# Nanobody replacements against an XRE family transcriptional regulator

The target is an XRE family transcriptional regulator from Alphaproteobacteria, possibly one domain of it: MKLREQVGLNIRNLRNSRGLSQEQLALAADLDRSYISEIELAKNSASIDVLERIADALEVDPKELFNERG

The binder is a nanobody, numbered sequentially along its chain, and it starts as: QVQLQESGGGLVQAGGSLRLSCAASRSTLIIRWENWYRQPPGMQRELVATITRRGRTGYADSVKGRFTISRDRARNTVYLQMNSLKPEDTGVYYCNANALDSGTDYYYDYWGQGTQVTVSS

Backbone model:
């Protein structure tokens, strides 16, 4: 699995385990919902700064966004 | 069962302020994430403010700089301070909480019944 796909899957799984919609996560991370969707689907590559904002909103260490799922 | 109750809505002139409150009953639920939505007349409900478990906040562009979400953990209450109100802010405001049921690993959505905010020009 490519890194972008792994990161997207990790974000989706972490969001779902917290019962959050994409819109709720996006608002907390100060991002557009469509951008969260693109990141989760690996249609766009997020910068390190964007990933930090997502990790902060999910209340996880940023390294968890890179955890292997498999 | 957790019940959410909004209060503080009403009629206010443009430029005015209101403070909405959302109180939850005591429960074994661990309330992790709280949100304010609004539904303008004839339109879909939209997310306007969010506050995470650790207190990170987020706001819709249409309300940034005017609305502030805050939490009082001791009273299990969330507030929405709404300043510089505009007629476009008119709608029913709903409190929403994402909470973990202590007996499961599932988050559940809890919703209040809504409070009307009407902003006249």
């Amino acid at each position: 699995m490519k890194l972008r796909e792994q990161v997207g899957l990790n974000i989706r799984n972490l969001r779902n385990s917290r019962g959050l919609s994409q819109e709720q996560l996006a608002l907390a991370a100060d991002l557009d919902r469509s951008y969260i969707s693109e990141i989760e689907l690996a249609k766009n590559s997020a910068s390190i700064d964007v990933l930090e904002r997502i990790a902060d909103a999910l209340e996880v260490d940023p390294k968890e966004l890179f955890n292997e799922r498999g | 069962q957790v019940q959410l109750q909004e209060s503080g809505g009403g009629l206010v002139q443009a430029g005015g302020s209101l403070r909405l409150s959302c109180a939850a009953s005591r429960s074994t639920l661990i309330i992790r994430w709280e949100n304010w939505y609004r539904q303008p007349p004839g339109m879909q409900r939209e997310l306007v403010a969010t506050i995470t478990r650790r207190g990170r906040t987020g706001y819709a562009d249409s309300v940034k700089g005017r609305f502030t979400i805050s939490r009082d953990r001791a009273r299990n209450t969330v507030y929405l301070q709404m300043n510089s109100l505009k007629p476009e802010d008119t709608g029913v405001y709903y409190c929403n909480a994402n909470a973990l049921d202590s007996g499961t690993d599932y988050y559940y959505d809890y919703w209040g019944q809504g409070t009307q905010v009407t902003v006249s020009s």

Every structure and every gain or loss described here is computed, coming from how favorably a structure prediction model rates each variant's interface, and nothing was measured.

1. What happens if two CDR2 residues both become phenylalanine, through R56F and Y59F? This variant scores far below the starting design, which remains the incumbent. In the incumbent, the R56 side chain hydrogen-bonds to the backbone of the target's A28, forms a salt bridge with the target's D56 and rests against its A57. Y59 only grazes the target's L27. With both replacements, the model no longer places the binder with confidence, so there are no new contacts to read. One possible reason is that a rigid aromatic ring replaces arginine's long, flexible chain poorly.

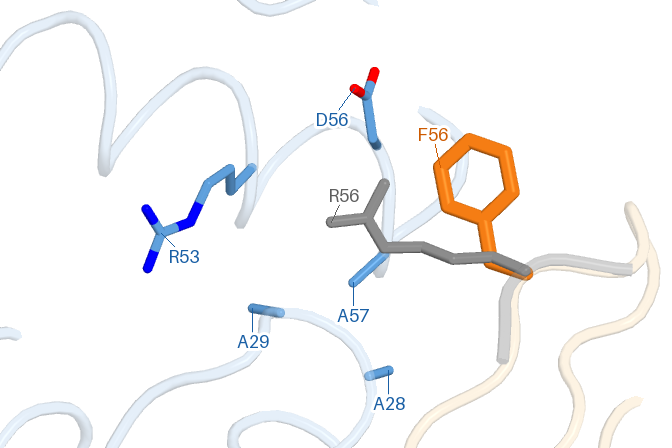
Close-up of R56F near target residues A28, D56 and A57, with the old side chain in gray, the new one in orange and the target in blue. Only one of the repeated predictions is pictured each time, with dashes for its possible hydrogen bonds; the discussion ignores those that don't recur across predictions.

2. Could larger rings help at the center of CDR2, with T50W and T52H? The pair is predicted to destabilize the complex severely, and the incumbent stays. T50 is a small residue lying against the target's L27 and A28, on one of its helices, while T52 hydrogen-bonds to E59 in a target loop. The variant has no reliable pose. Tryptophan is much bulkier than threonine, so crowding at position 50 is a plausible cause, but T52H came with it and may share the blame.

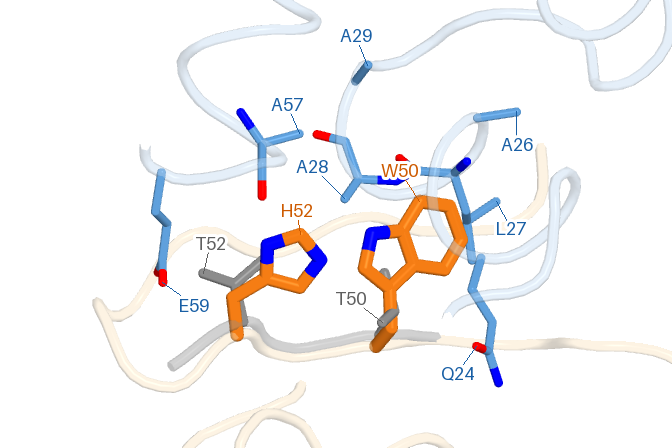
Close-up of T50W and T52H laid onto the earlier design's pose, near target residues L27, A28 and E59.

3. What if negative charge is added further along CDR2, with T57D and G58D? Predicted affinity decreases sharply, and the incumbent is kept. Before the change, both residues make only light contact: T57 with the target's A28, and G58 with its L27 and A28. Afterwards the model finds no trustworthy arrangement. Aspartate is charged and prefers water, so placing two beside nonpolar side chains probably costs more than it returns. The variant cannot say which of them matters more.

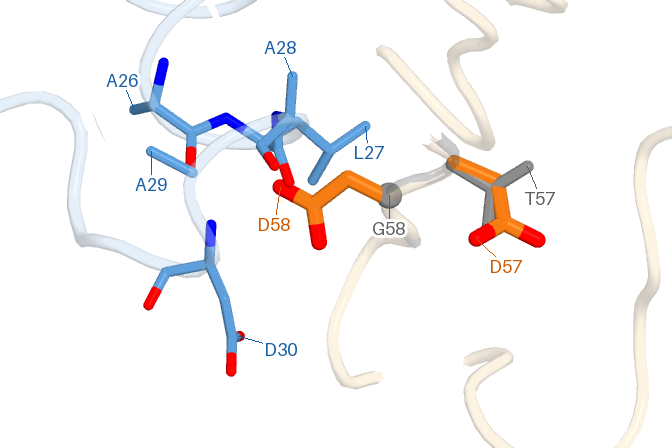
Close-up of T57D and G58D laid onto the earlier design's pose, near target residues L27, A28 and D30.

4. Does CDR1 need its large aromatic residue, or can W33M serve, here alongside A99L in CDR3? The variant scores above the incumbent and takes its place, so both replacements are carried forward. W33 lies against the target's L20, A28 and A57. M33 keeps L20, gives up the two alanines and gains Q24. L99, like A99 before it, has no steady contact with the target. Nearby, N98 now also packs against L20, while the binder's R32 sits close to the target's R18, two like charges. Perhaps the slimmer, more flexible methionine lets its neighbors settle better, though A99L is not ruled out as a contributor.

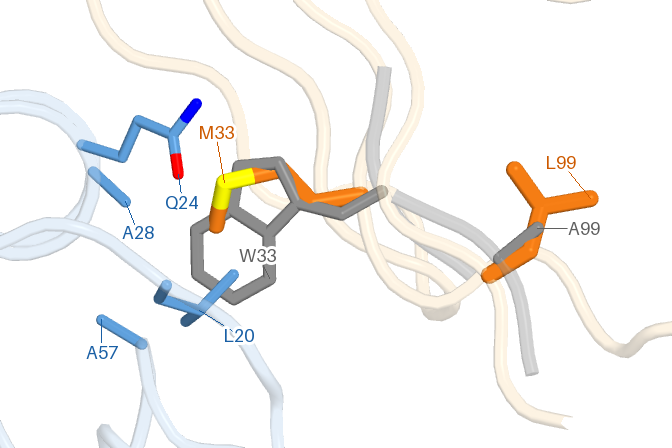
Close-up of W33M and A99L near target residues L20, Q24, A28 and A57.

5. How much do two tyrosines depend on their full side chains, if Y59V in CDR2 and Y107F in CDR3 are made together? Predicted affinity is essentially unchanged, and the incumbent stays. V59 grazes the target's L27 just as Y59 did, and F107 still rests on the target's G19. Phenylalanine is tyrosine without its hydroxyl, so that group probably adds little here.

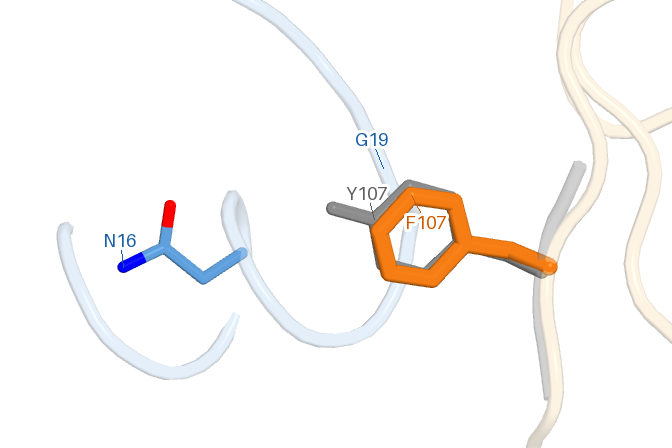
Close-up of Y107F near target residues N16 and G19.

6. Can CDR3 accept an acid in place of its amide, with N98D, while CDR2 takes Y59L? The complex is expected to be far weaker, and neither replacement is kept. In the incumbent, N98 hydrogen-bonds to the target's Q24 and packs against L20, whereas Y59 makes only slight contact with L27. The variant's pose is not dependable. Asparagine is neutral and aspartate is charged, a likely handicap beside a leucine, although Y59L has not been separated from it.

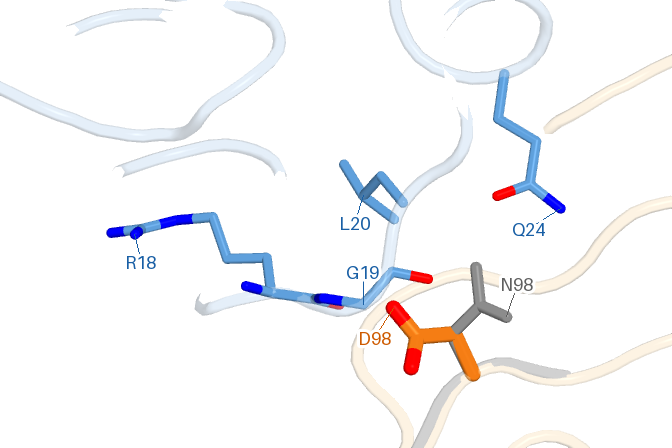
Close-up of N98D laid onto the earlier design's pose, near target residues G19, L20 and Q24.

7. Would tyrosines do the work of two neighboring CDR2 arginines, with R53Y and R54Y? This variant scores below the incumbent, which is retained. Both positions hydrogen-bond to the target's E59 through their own backbone, and those bonds survive, as does the packing of residue 54 on E59. What disappears is the positive charge of two side chains next to an acidic residue, which may explain the loss.

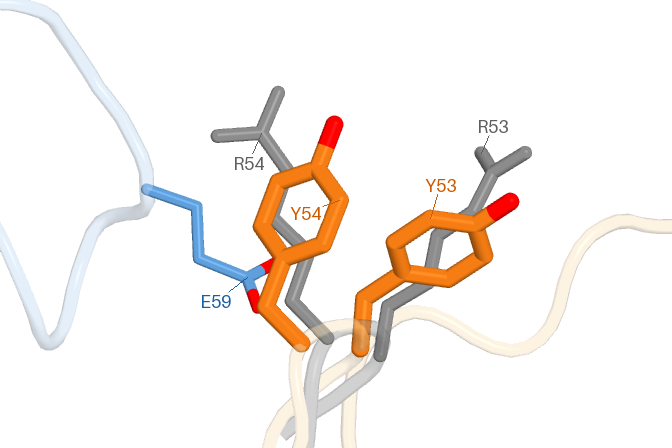
Close-up of R53Y and R54Y near target residue E59.

8. What does a charged pair bring to CDR3, with Y107K and D109E? The two together are expected to enhance affinity, and the variant becomes the incumbent. Y107 rested on the target's G19. K107 keeps that contact, adds S17, and hydrogen-bonds through its side chain to the backbone of N16, at the end of a target helix. E109 gains only a glancing touch on Q24, where D109 had no steady contact. The new hydrogen bond at position 107 is the likelier source of the gain, but the two replacements were not tested apart.

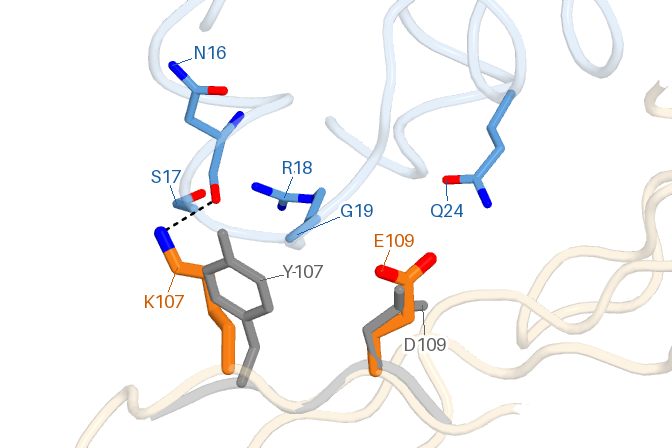
Close-up of Y107K and D109E near target residues N16, S17, G19 and Q24.

9. What if CDR1 gives up a positive charge, with R32V, while CDR3 takes D105G? The variant is predicted to stabilize the complex by a large margin, and it becomes the incumbent with both replacements. R32 had been pressed against the target's R18 despite the matching charges. V32 still packs on R18 and also reaches L20. Removing that repulsion while adding a nonpolar contact is a reasonable explanation. Position 105 has no steady contact before or after, so any effect of D105G would have to be indirect.

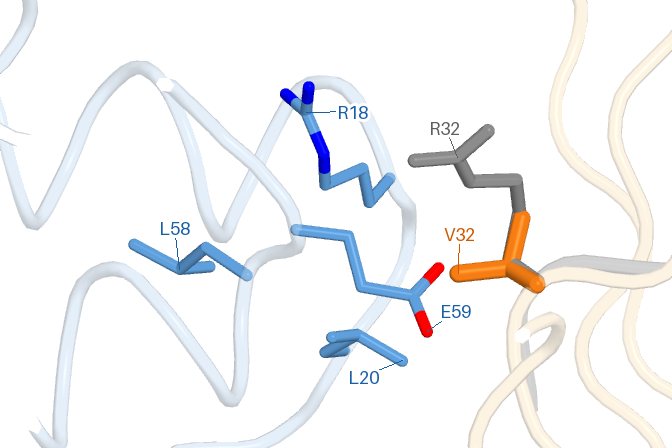
Close-up of R32V near target residues R18 and L20.

10. If a positive charge sat awkwardly beside R18, would a negative one suit it, with V32D, here joined by G103V in CDR3? Predicted affinity falls steeply, and the incumbent holds. D32 still touches the target's R18, its natural electrostatic partner, but the contact with L20 is gone. That suggests the nonpolar contact counts for more than charge pairing at this position. Position 103 has no steady contact in either version, yet G103V could still disturb the loop, and the contacts alone do not account for so large a drop.

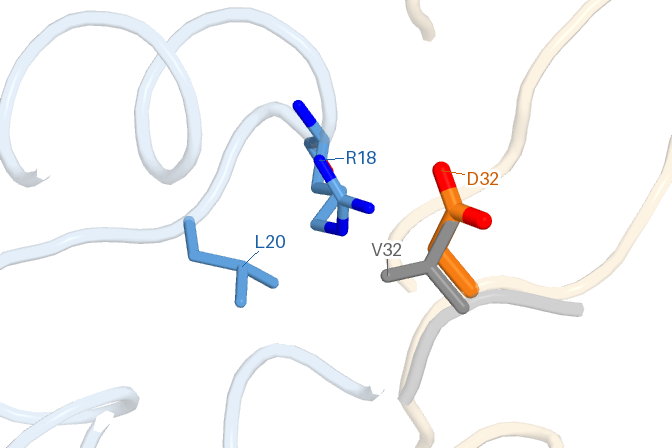
Close-up of V32D near target residues R18 and L20.

11. Can CDR1 use a slightly larger nonpolar residue, V32I, while CDR3 returns to tyrosine through K107Y? Together they are expected to reduce affinity, and the incumbent stays. I32 keeps both of V32's contacts, with the target's R18 and L20. Y107 keeps only G19, losing the hydrogen bond to the backbone of N16 and the packing on S17 and R18. The lost lysine contacts are the more visible cause, although V32I may contribute.

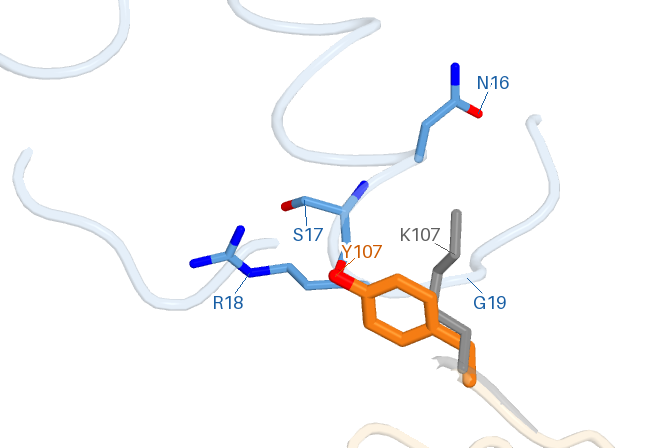
Close-up of K107Y near target residues N16, S17, R18 and G19.

12. How much does CDR2 rely on its arginines, if R54K keeps the charge and R56L removes it? The variant scores level with the incumbent, which is retained. K54 repeats R54's contacts with the target's E59. L56 loses both the hydrogen bond to the backbone of A28 and the salt bridge with D56, yet still packs on D56 and A57. Elsewhere, the binder's N35 loses its packing on Q24. Leucine's nonpolar contact may make up for the missing charge.

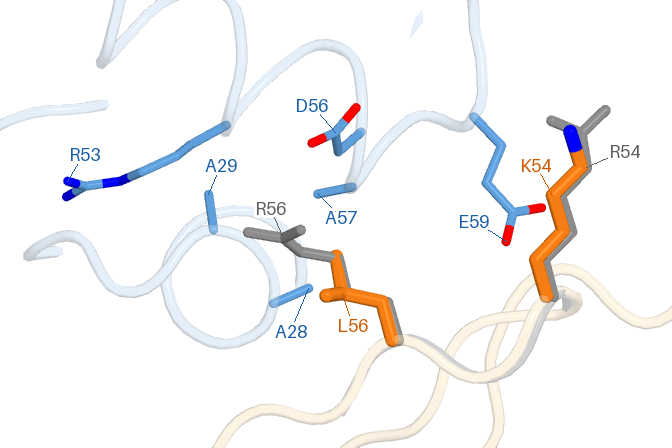
Close-up of R54K and R56L near target residues A28, D56, A57 and E59.

13. Are like-for-like charge swaps noticed, with R53K in CDR2 and E109D in CDR3? There is no real shift in predicted affinity, and the incumbent remains. K53 grazes the target's E59 as R53 did, and it keeps the positive charge. D109 loses the faint touch on Q24 that E109 had, at no visible cost, so that touch probably matters little.

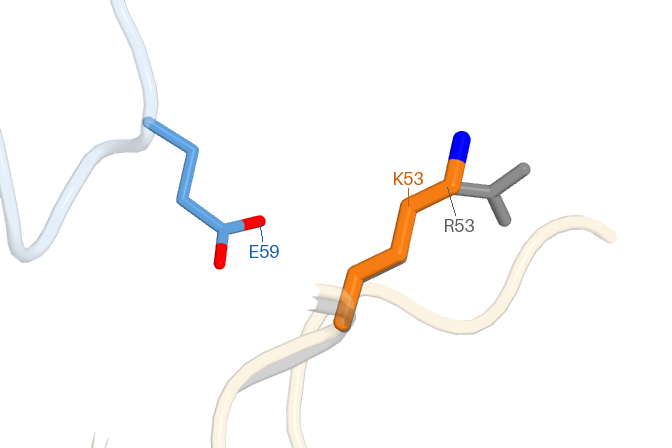
Close-up of R53K near target residue E59.

14. Can a neutral polar side chain stand in at position 56, with R56Q, while Y59N changes its CDR2 neighbor? This variant is predicted to destabilize the complex, and the incumbent is kept. Q56 preserves the hydrogen bond to the backbone of the target's A28 and still touches D56, but loses the salt bridge and the packing on A57. Since leucine was tolerated here without the salt bridge, the lost A57 contact may matter more. N59 grazes L27 as before, though its part in the result remains open.

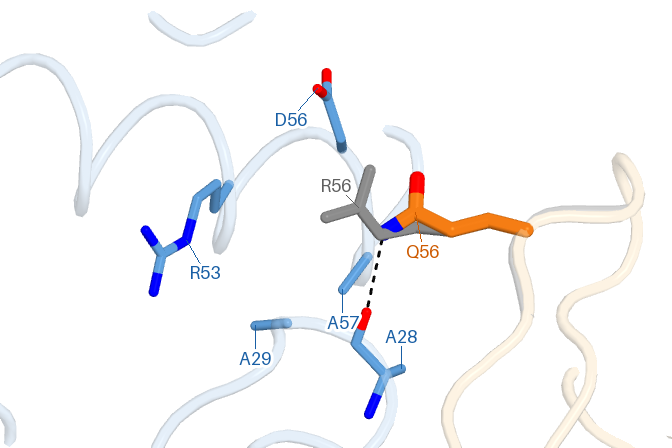
Close-up of R56Q near target residues A28, D56 and A57.

15. Does position 50 accept a different aromatic residue, T50Y, with G58D alongside? The variant scores far below the incumbent, which stays. T50 packs on the target's L27 and A28, and G58 lightly touches the same two residues. The model again cannot settle on a pose. Extra bulk at 50 and a charge at 58 are both plausible culprits, and this pairing cannot separate them.

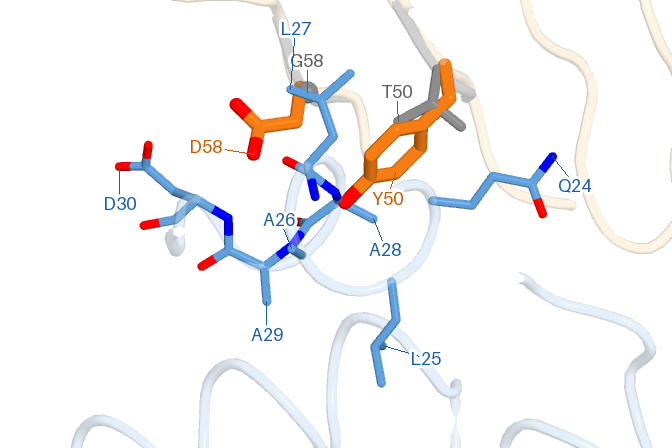
Close-up of T50Y and G58D laid onto the earlier design's pose, near target residues L27, A28 and D30.

16. What if glycine 58 becomes a large aromatic residue, G58Y, while N98D is tried in the newer background? Predicted affinity drops drastically, and the incumbent is unchanged. N98 now hydrogen-bonds to both the backbone of the target's G19 and Q24, and packs on L20, while G58 skims L27 and A28. No confident placement survives the replacements. A charged aspartate may again be poorly suited to N98's neutral surroundings, but G58Y adds considerable bulk of its own.

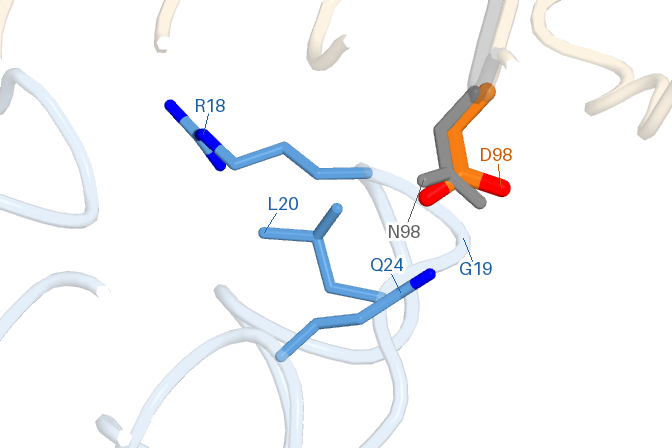
Close-up of N98D laid onto the earlier design's pose, near target residues G19, L20 and Q24.

17. Can CDR3 take an acid at position 96, with N96D, when CDR2 also carries R54Y? The pair is expected to weaken the complex greatly, and the incumbent stands. Even so, the listed contacts look the same: Y54 keeps its backbone hydrogen bond to the target's E59 and its packing there, and D96 still hydrogen-bonds to Q24. The contacts therefore do not explain the fall. R54Y was part of a milder loss earlier, which casts some suspicion on N96D without proving it.

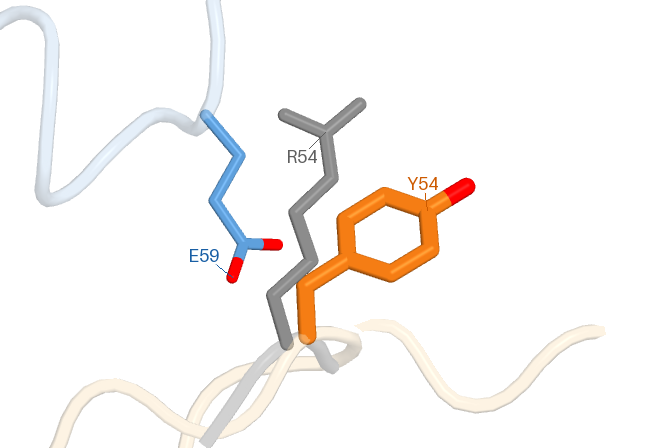
Close-up of R54Y near target residue E59.

The best design overall is the variant that introduced R32V and D105G, on top of W33M, A99L, Y107K and D109E. It scores far above the starting design, and its predicted interface is a confident one: QVQLQESGGGLVQAGGSLRLSCAASRSTLIIVMENWYRQPPGMQRELVATITRRGRTGYADSVKGRFTISRDRARNTVYLQMNSLKPEDTGVYYCNANLLDSGTGYKYEYWGQGTQVTVSS

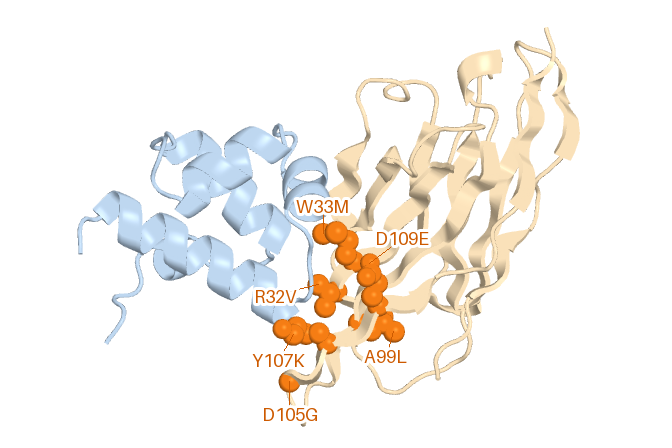
The whole final complex, with the target in pale blue, the binder in pale orange and the side chains that differ from the start as orange spheres.

What does this target want from a binder? The predictions favor a compact nonpolar residue at position 32, where valine meets R18 and L20; the variants with arginine or aspartate there score lower. They also favor methionine over tryptophan at 33, although A99L arrived with it. At 107, lysine beats tyrosine in both comparisons, each time with a partner replacement, and its hydrogen bond to the backbone of N16 is the likely reason.

In CDR2, positions 53 and 54 face the acidic E59 and appear to want positive charge: lysine is tolerated, while the variants with tyrosine lose ground. Position 56 accepts arginine or leucine, but the variants with glutamine or phenylalanine fare worse. Small residues look safest at 50 and 58, beside L27 and A28, since every variant with an aromatic at 50, or with aspartate or tyrosine at 58, loses its confident pose. Asparagine is the favored choice at 98, where both variants with aspartate fail, and tentatively at 96. Most of these replacements were tested in pairs, so the advice for any single position remains provisional.